# Side-chain replacements in an antibody against a pyridoxamine 5'-phosphate oxidase-like protein

A histidine, able both to pack and to hydrogen-bond, sits where a loop meets a helix on our target, a pyridoxamine 5'-phosphate oxidase-like domain-containing protein from Eubacteriales. The binder is an antibody Fv. All structures and binding changes here come from computation, not measurement.

Target sequence: MDFLKEFEMTMESSATLALATSVDNAPNVRIITFYYDNQNNNVVYFPTFKQSAKTVEISQNNKVAFTTIPDGKVGIVRVKNAMIQKSDLTVHDIKAGITKKYPGFEATVANAGSMMEVYEIHFNEAEVTVGYGNVGKLTL

Starting design: VH: EVQLVESGAEVKKPGSSVKVSCKASGYTLKSRIIHWVRQAPGQGLEWMGGIVRILNKTYYAQKFQGRVTITADESTSTAYMELSSLRSEDTAVYYCARPLTNDNRYTGVWGQGTTVTVSS VL: QSALTQPASVSGSLGQSVTISCTGTSSDLGDDYYISWYQQHPGKAPNLMIYESTRASGVSNRFSGSKSGNTASLTISGLQAEDEADYYCSSYKSSSNVVFGGGTKLTVL

Modelled complex:
């Protein structure tokens, strides 16, 4: 099993992921859209509204985790020890990449782009699950 | 300190190519952006394009599409701009510039400029 | 022709104030755009003065920038001889396109 190829296939095909945050041992989670490119396979970018609850939580604790959302056709990628930071990219820099997998995003940017900002999630390790009993850990 | 140092002045014949280098010190090209801007004698600033390493993308102004190639060598922290099919109108000072700190929207540091003269 | 329109020249007397305008369309200066101002002395590279409403490090508080609608403005108060230079506005929405105004020559009388 080539788990690096499974990781790349899963990240390229996934349109959304579940992002977990925590503050003072109180966890929170939400679904986000994201941008990913296999040539920079240890970082994802996501847009969010300025001053949202998640941006406040991130400013207090930048340790995060995420999972891709299973679609029954590819594996599942889980990342447990990720660090998040505000990106110096704009929502317009990542718009085309997100729109390929989430078509409504272009309209969202047209209507509300000035109220949005971008975050980066950096990680060095990932866990890939391909059905029962097939689990691979990657260092990226 | 962060600096951008460009290659020396060049004199070129029409129809040839020029390749200008921009060496960054104190700044990692791998994760950041370099823009190229030119200024013809007595004229204003004109954006030519830029390389955006964190997006793995290179962008070109429409005017220069097909004639300009922007690349980077991470091992030497050096960006390059090559302009082909030179004309007398390409006589200009060529600048590289990088973002202000962690903000790719503003060019906070500029190279000293490279004068390229195209004459027959 | 530049998508951002600046006056070709402005002048002011020592100690006075001047304002340099930069006008575009919503597709060049709308709410999504980040605006900056650069100063350039003869024979020198441009120097960042203002980005959005913030002065770059080391820039005198005599320099200020604002934007209203599709017009950005650079105001220089208490004019000094050293302020005589060319000034450019620039707009940025994404890394795929950067736009400069045509430039304004400031003469200090």
């Amino acid at each position: 099993m080539d788990f690096l190829k499974e990781f790349e296939m899963t990240m390229e095909s996934s349109a959304t992921l579940a992002l977990a945050t925590s503050v003072d041992n109180a966890p929170n989670v939400r679904i986000i859209t994201f941008y990913y490119d296999n040539q920079n396979n240890n970082v994802v970018y996501f847009p969010t509204f300025k001053q949202s609850a998640k941006t406040v939580e991130i400013s207090q604790n930048n340790k995060v985790a995420f999972t891709t959302i299973p679609d029954g056709k590819v594996g599942i990628v889980r990342v447990k020890n990720a660090m998040i930071q505000k990106s110096d990219l704009t929502v317009h820099d990542i718009k085309a990449g997100i729109t390929k997998k989430y078509p409504g995003f272009e309209a969202t940017v047209a209507n509300a782009g000035s109220m949005m900002e971008v975050y980066e999630i950096h990680f060095n390790e990932a866990e890939v699950t391909v059905g029962y009993g097939n689990v691979g850990k990657l260092t990226l | 300190e962060v600096q951008l140092v460009e290659s020396g002045a060049e004199v070129k014949k029409p129809g040839s190519s020029v390749k200008v280098s921009c060496k960054a010190s104190g700044y990692t090209l791998k994760s950041r952006i370099i823009h190229w801007v030119r200024q013809a004698p007595g004229q204003g600033l004109e954006w030519m394009g830029g390389i955006v390493r964190i997006l793995n993308k290179t962008y070109y102004a429409q005017k220069f599409q097909g004639r300009v190639t922007i690349t980077a060598d991470e091992s030497t922290s050096t960006a390059y701009m090559e302009l082909s099919s030179l004309r007398s109108e390409d006589t200009a000072v060529y600048y590289c510039a990088r973002p202000l700190t962690n903000d790719n929207r503003y060019t906070g540091v500029w190279g000293q400029g490279t004068t390229v003269t195209v004459s027959s | 022709q530049s998508a951002l329109t600046q006056p070709a020249s402005v002048s002011g007397s020592l100690g006075q104030s001047v304002t340099i305008s930069c006008t575009g369309t919503s597709s060049d200066l709308g709410d999504d755009y980040y605006i900056s101002w650069y100063q350039q002395h003869p024979g020198k590279a441009p120097n960042l003065m203002i980005y959005e409403s913030t002065r770059a490090s080391g820039v005198s508080n005599r320099f200020s920038g604002s934007k209203s609608g599709n017009t950005a403005s650079l105001t220089i108060s208490g004019l000094q001889a050293e302020d005589e230079a060319d000034y450019y506005c620039s707009s940025y929405k994404s890394s795929s396109n950067v736009v400069f105004g045509g430039g304004t020559k400031l003469t200090v009388l």

Numbering runs sequentially along each chain. Binder residues are labelled VH or VL; all others belong to the target.

That histidine is His92. Initially, the VL binding loops (CDRs) meet it along with Thr90, Asp93 and Ser114, while VH reaches Gln39, Asp88, Leu89, Thr90 and Asp93. The starting design is the running best until a variant beats it.

## VH Leu55→Val and VL Asp31→Leu

True or false: this variant would outperform the running best.

Result: False, it is predicted to underperform.

In CDR-H2, VH Leu55 rests against Leu89 and Asp93, while VL Asp31 in CDR-L1 only grazes Ser114. The variant cannot be placed confidently on the target. Valine may be too short, but either replacement could be responsible.

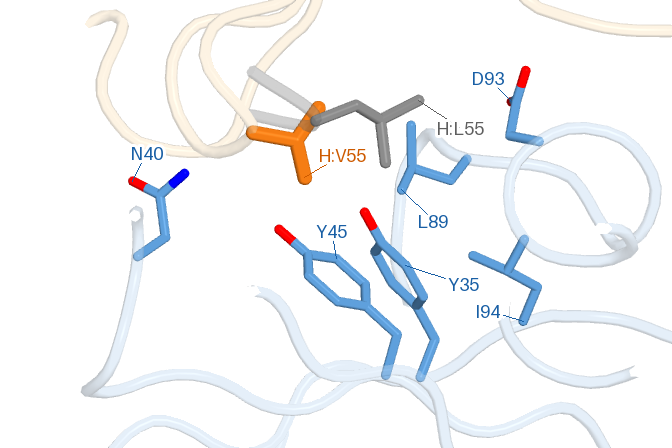
VH Leu55→Val, old side chain gray and new orange, with target residues including Leu89 and Asp93 in blue. Dashes in these pictures mark polar contacts in a single prediction; the discussion ignores those that don't recur across predictions.

## VH Asn104→Arg and VL Ser95→Phe

Is binding diminished in this variant?

Result: No, predicted binding is about the same, and the running best stays.

VL Ser95 in CDR-L3 hydrogen-bonds to Asp93 through both backbone and side chain. Phenylalanine keeps the backbone bond and lies against Asp88 and Leu89. VH position 104 in CDR-H3 remains marginal, while VH Ile54 gains contact with Asn40 and Val43. New packing may offset the lost bond.

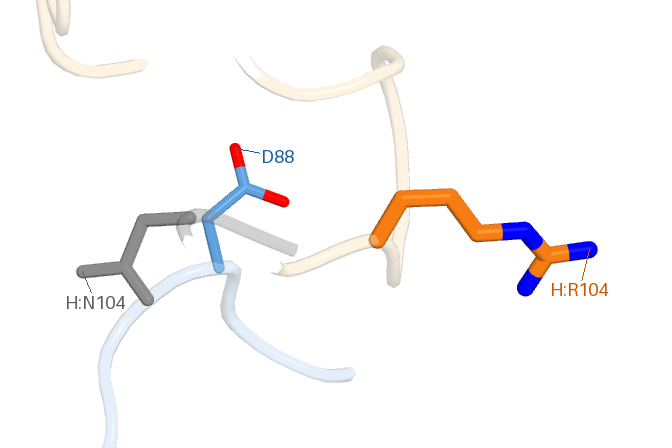
VH Asn104→Arg near target Asp88, with the old binder overlaid on the new pose.

## VL Ser95→Gly

What happens to binding if we go with glycine here?

Result: Predicted binding gets weaker.

No reliable pose emerges. Glycine lacks the hydroxyl that bonds to Asp93 and makes a backbone more flexible, and either effect could hurt.

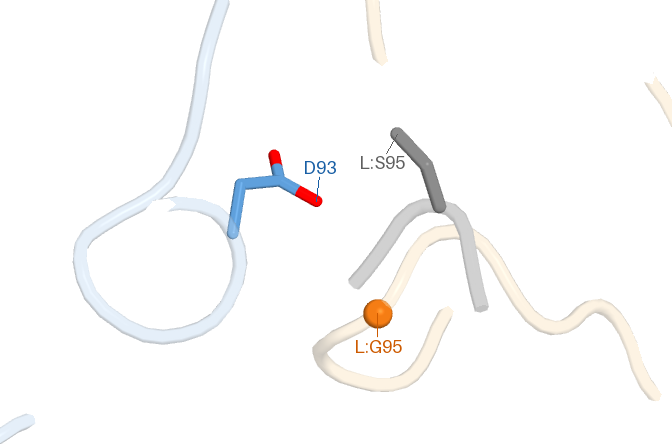
VL Ser95→Gly near target Asp93, overlaid on the earlier pose.

## VL Asp32→Ile

Is this replacement an upgrade?

Result: No, a predicted downgrade.

VL Asp32 in CDR-L1 nestles against His92 and Ser114, hydrogen-bonding to the histidine and to the serine's backbone. Isoleucine's side chain cannot make such bonds, which may explain why the variant's placement is uncertain.

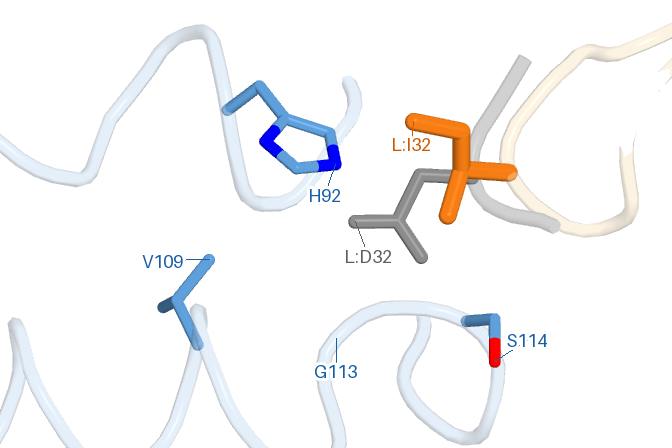
VL Asp32→Ile beside target His92 and Ser114.

## VL Ser95→Arg

True or false: arginine here would boost affinity.

Result: False; computed affinity goes down.

Arginine could in principle pair with Asp93, yet no convincing complex forms. It may be too long to reproduce serine's close hydrogen bond.

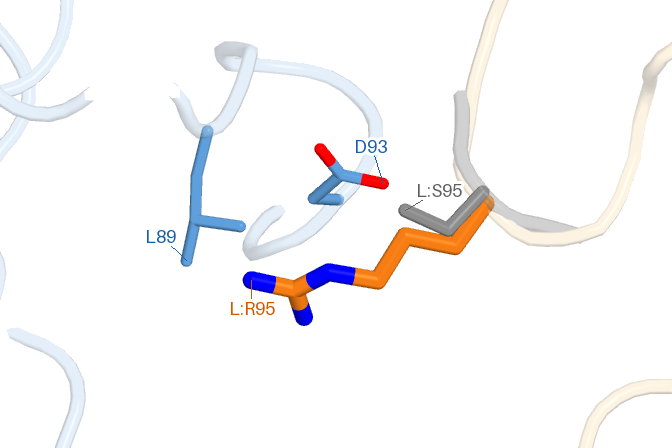
VL Ser95→Arg near target Leu89 and Asp93, overlaid on the earlier pose.

## VH Leu55→Phe

True or false: the phenylalanine variant would outperform the running best.

Result: False, it is expected to underperform.

The fit becomes uncertain. Phenylalanine is also hydrophobic, but its rigid ring may not suit leucine's space beside Leu89 and Asp93.

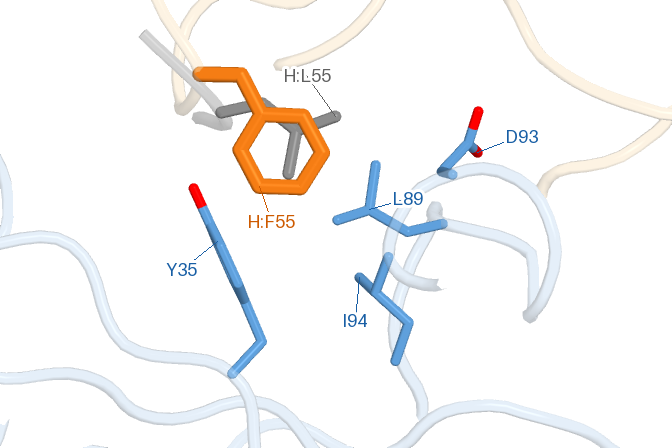
VH Leu55→Phe among target Tyr35, Leu89, Asp93 and Ile94.

## VL Ser95→Phe

Is binding diminished when this replacement comes alone?

Result: Yes, predicted binding is diminished.

The hydroxyl that bonds to Asp93 is gone, and no dependable pose remains. Since the same replacement ties when paired with VH Asn104→Arg, that arginine apparently compensates, though its faint contact with Asp88 does not show how.

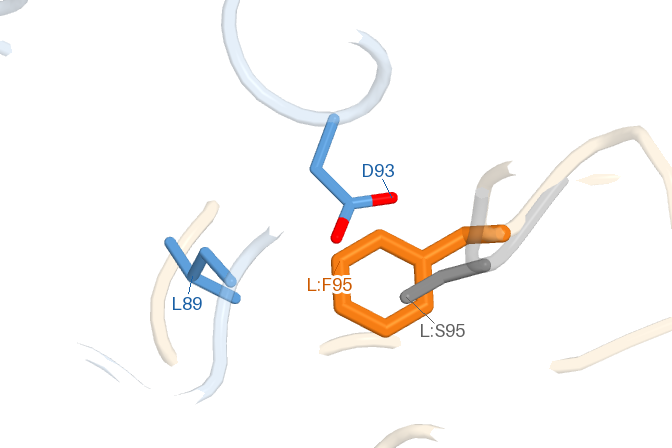
VL Ser95→Phe beside target Leu89 and Asp93.

## VH Ile33→Thr and VH Arg105→Tyr

What happens to binding if we make both replacements?

Result: Modelled binding gets weaker.

VH Arg105 in CDR-H3 leans on Thr90, while VH Ile33 in CDR-H1 has no consistent contact at this stage. The variant docks unreliably, and we cannot separate the loss of a charge from the loss of a hydrophobic side chain.

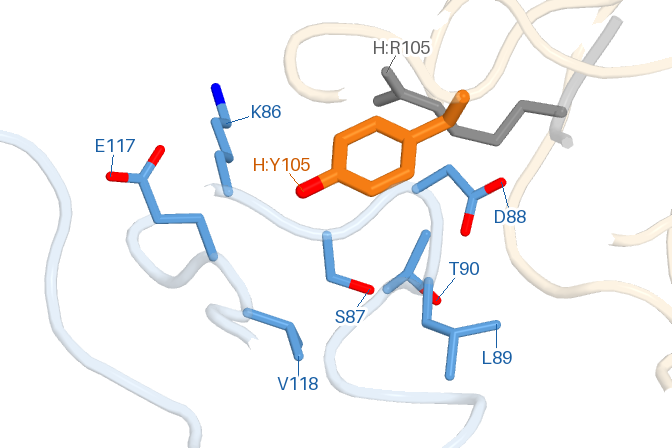
VH Arg105→Tyr near target Asp88, Thr90 and Glu117.

## VH Lys57→Leu

Is leucine an upgrade here?

Result: No, a computed downgrade.

This CDR-H2 lysine has no lasting hold on the target, yet exchanging it for an uncharged side chain leaves the pose in doubt. The contacts do not explain why.

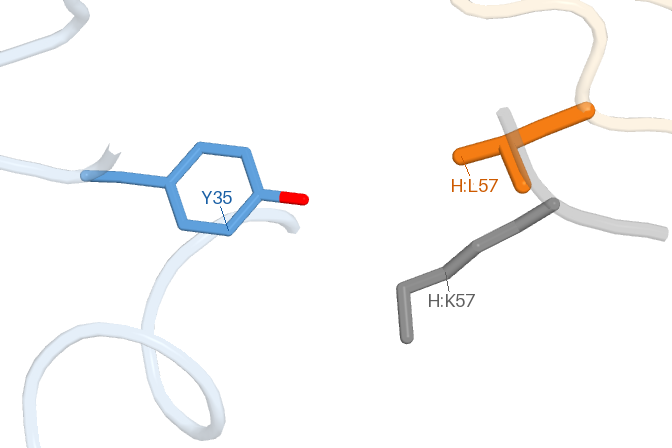
VH Lys57→Leu near target Tyr35.

## VH Ser31→Thr

True or false: threonine here would boost affinity.

Result: True, predicted affinity goes up, and this variant becomes the running best.

Neither residue engages the target steadily from this CDR-H1 position, so contacts offer no explanation. Threonine's extra methyl group might help settle the loop.

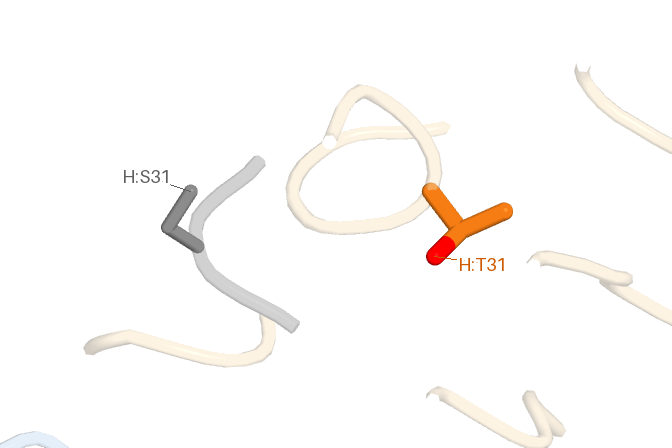
VH Ser31→Thr, with the old binder overlaid on the new pose and no target residue close enough to draw.

## VH Tyr106→Arg and VL Tyr34→His

True or false: this variant would outperform the running best.

Result: True, it is predicted to do so, and both replacements carry forward.

VL His34 in CDR-L1 sits against Thr90, as the tyrosine does. VH position 106 in CDR-H3 makes no regular contact either way. Elsewhere, VH Lys30 gains packing with Asn40, VH Arg32 a salt bridge with Asp88, and VH Ile54 a backbone hydrogen bond to Tyr35. The benefit may be indirect, and neither replacement can claim it alone.

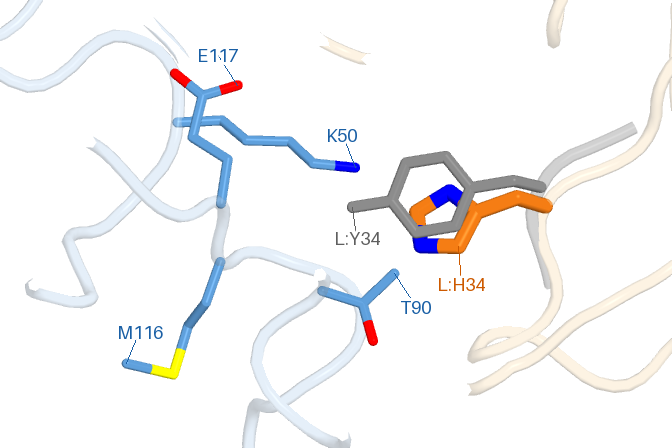
VL Tyr34→His near target Thr90, Met116 and Glu117.

## VL Asp32→Ser

Is binding diminished in the serine variant?

Result: Yes, modelled binding is diminished.

Serine merely brushes His92 and Ser114, losing aspartate's hydrogen bonds. VL Tyr92 gains a bond to Asp93, but the VH Arg32 salt bridge and VH Ile54 backbone bond disappear. Polarity alone seems insufficient without aspartate's reach or charge.

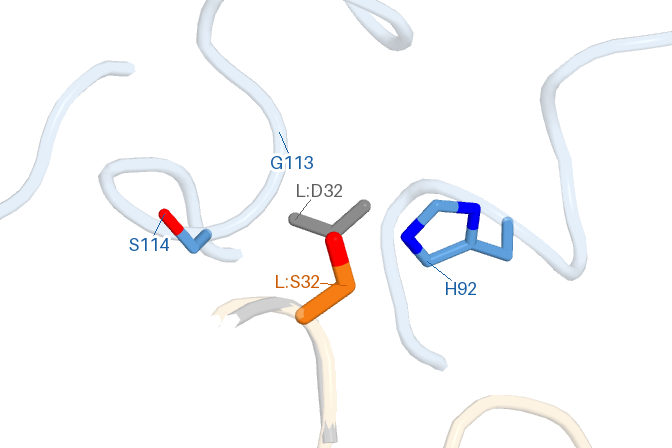
VL Asp32→Ser beside target His92, Gly113 and Ser114.

## VH Ile54→Ala and VH Arg106→Tyr

What happens to binding if we go with this pair?

Result: Predicted binding improves, giving a new running best.

In CDR-H2, VH Ile54 touches Asn40, Tyr45 and Leu89 and bonds to Tyr35; alanine keeps only the Tyr45 contact. The restored VH Tyr106 skims Lys86. VH Arg53 gains a backbone hydrogen bond to Asn40 and VH Asn56 settles against Gln39, while VH Arg32 loses its bridge to Asp88 and VH Asn102 its bond to Ser87's backbone. A smaller side chain may let CDR-H2 reseat, although neither replacement is tested alone.

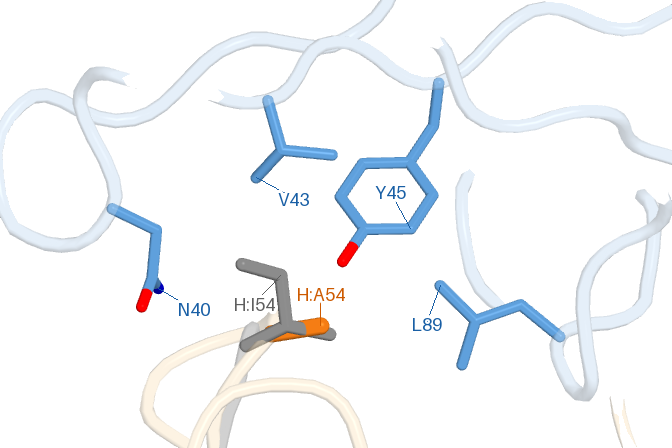
VH Ile54→Ala among target Asn40, Val43, Tyr45 and Leu89.

## VH Leu55→Tyr

Is tyrosine an upgrade here?

Result: No, a large predicted downgrade.

VH Leu55 now lies against Tyr35 and Asp93, and with tyrosine no credible arrangement appears. Together with the phenylalanine variant, this suggests that aromatic rings fit poorly here.

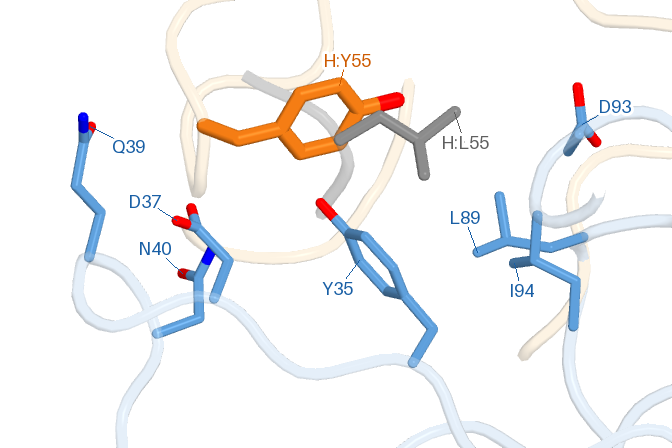
VH Leu55→Tyr near target Tyr35, Leu89 and Asp93, overlaid on the earlier pose.

## VH Asn102→Arg and VL Asp32→Asn

True or false: these replacements would boost affinity.

Result: False; expected affinity goes down.

VH Asn102 in CDR-H3 contacts Ser87 and makes a backbone hydrogen bond to Asp88, whereas arginine hardly reaches Lys86. VL Asn32 preserves aspartate's contacts. That points toward the VH replacement, but losing the charge beside His92 could also matter.

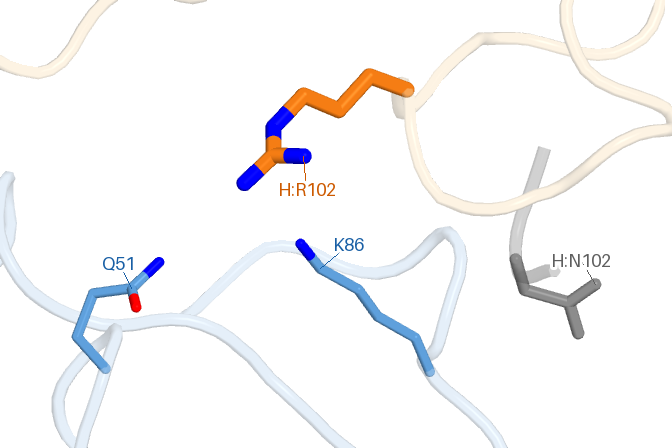
VH Asn102→Arg near target Gln51 and Lys86, with the old binder overlaid on the new pose.

## VH Lys30→Val

True or false: the valine variant would outperform the running best.

Result: False, it is computed to underperform.

From CDR-H1, VH Lys30 lies along Asn40 and hydrogen-bonds to Asn42. Valine does neither, presumably because it is short and nonpolar.

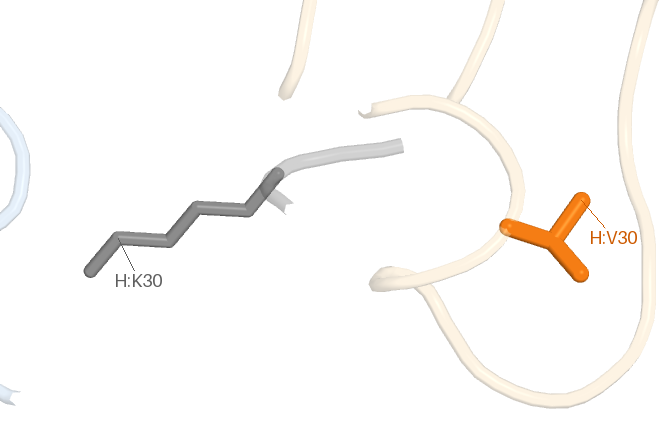
VH Lys30→Val, with the old binder overlaid on the new pose and no target residue close enough to draw.

## VH Arg32→His and VH Ile33→Ser

Is binding diminished in this variant?

Result: Yes, predicted binding is greatly diminished.

In CDR-H1, VH Ile33 now presses against Asp88 and Leu89, while VH Arg32 lightly touches Gln85, Asp88 and Glu120. Neither new residue holds contact, and the pose shifts. VH Arg98 loses its salt bridge with Asp88, VH Lys30 leaves Asn40, and VH Ala54 trades Tyr45 for Asn40 and Leu89. VL Tyr92 gains a bond to Asp93. Lost hydrophobic packing is a plausible cause, but either replacement may contribute.

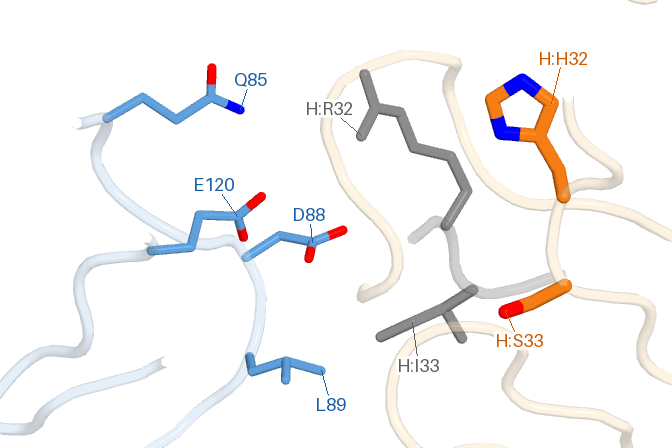
VH Arg32→His and VH Ile33→Ser near target Gln85, Asp88, Leu89 and Glu120.

## VH Ser31→Thr, VH Ile54→Ala and VL Tyr34→His together

The best design overall carries these three replacements. It is predicted to bind far better than the start, with moderate confidence in its modelled interface.

Final design: VH: EVQLVESGAEVKKPGSSVKVSCKASGYTLKTRIIHWVRQAPGQGLEWMGGIVRALNKTYYAQKFQGRVTITADESTSTAYMELSSLRSEDTAVYYCARPLTNDNRYTGVWGQGTTVTVSS VL: QSALTQPASVSGSLGQSVTISCTGTSSDLGDDYHISWYQQHPGKAPNLMIYESTRASGVSNRFSGSKSGNTASLTISGLQAEDEADYYCSSYKSSSNVVFGGGTKLTVL

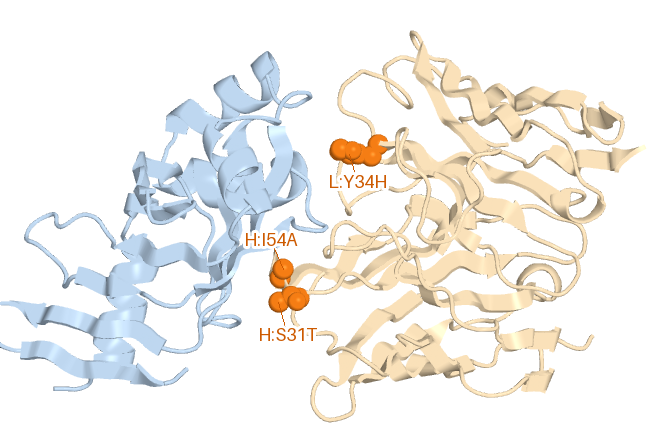
The whole final complex, target pale blue and binder pale orange, with side chains that differ from the start as orange spheres.

## What this target wants

Around His92 and Asp93, the predictions favor compact hydrogen-bonding side chains, VL Asp32 and VL Ser95, with aliphatic VH Leu55 against Tyr35 and Asp93. Asp88 is held by a salt bridge from VH Arg98, a backbone bond with VH Asn102 and packing from hydrophobic VH Ile33. Near Asn40 and Asn42, long, polar VH Lys30 is preferred.

The predictions also favor VH Thr31, which ends up against His122. Small VH Ala54 on Tyr45 and VL His34 on Thr90 belong to the best combination, though neither is assessed separately.

They argue against aromatic rings at VH 55, isoleucine or serine at VL 32, and glycine or a bulky residue introduced alone at VL 95. They likewise disfavor hydrophobic replacements for VH Lys30 or VH Lys57, and shrinking VH Arg32 and VH Ile33 together.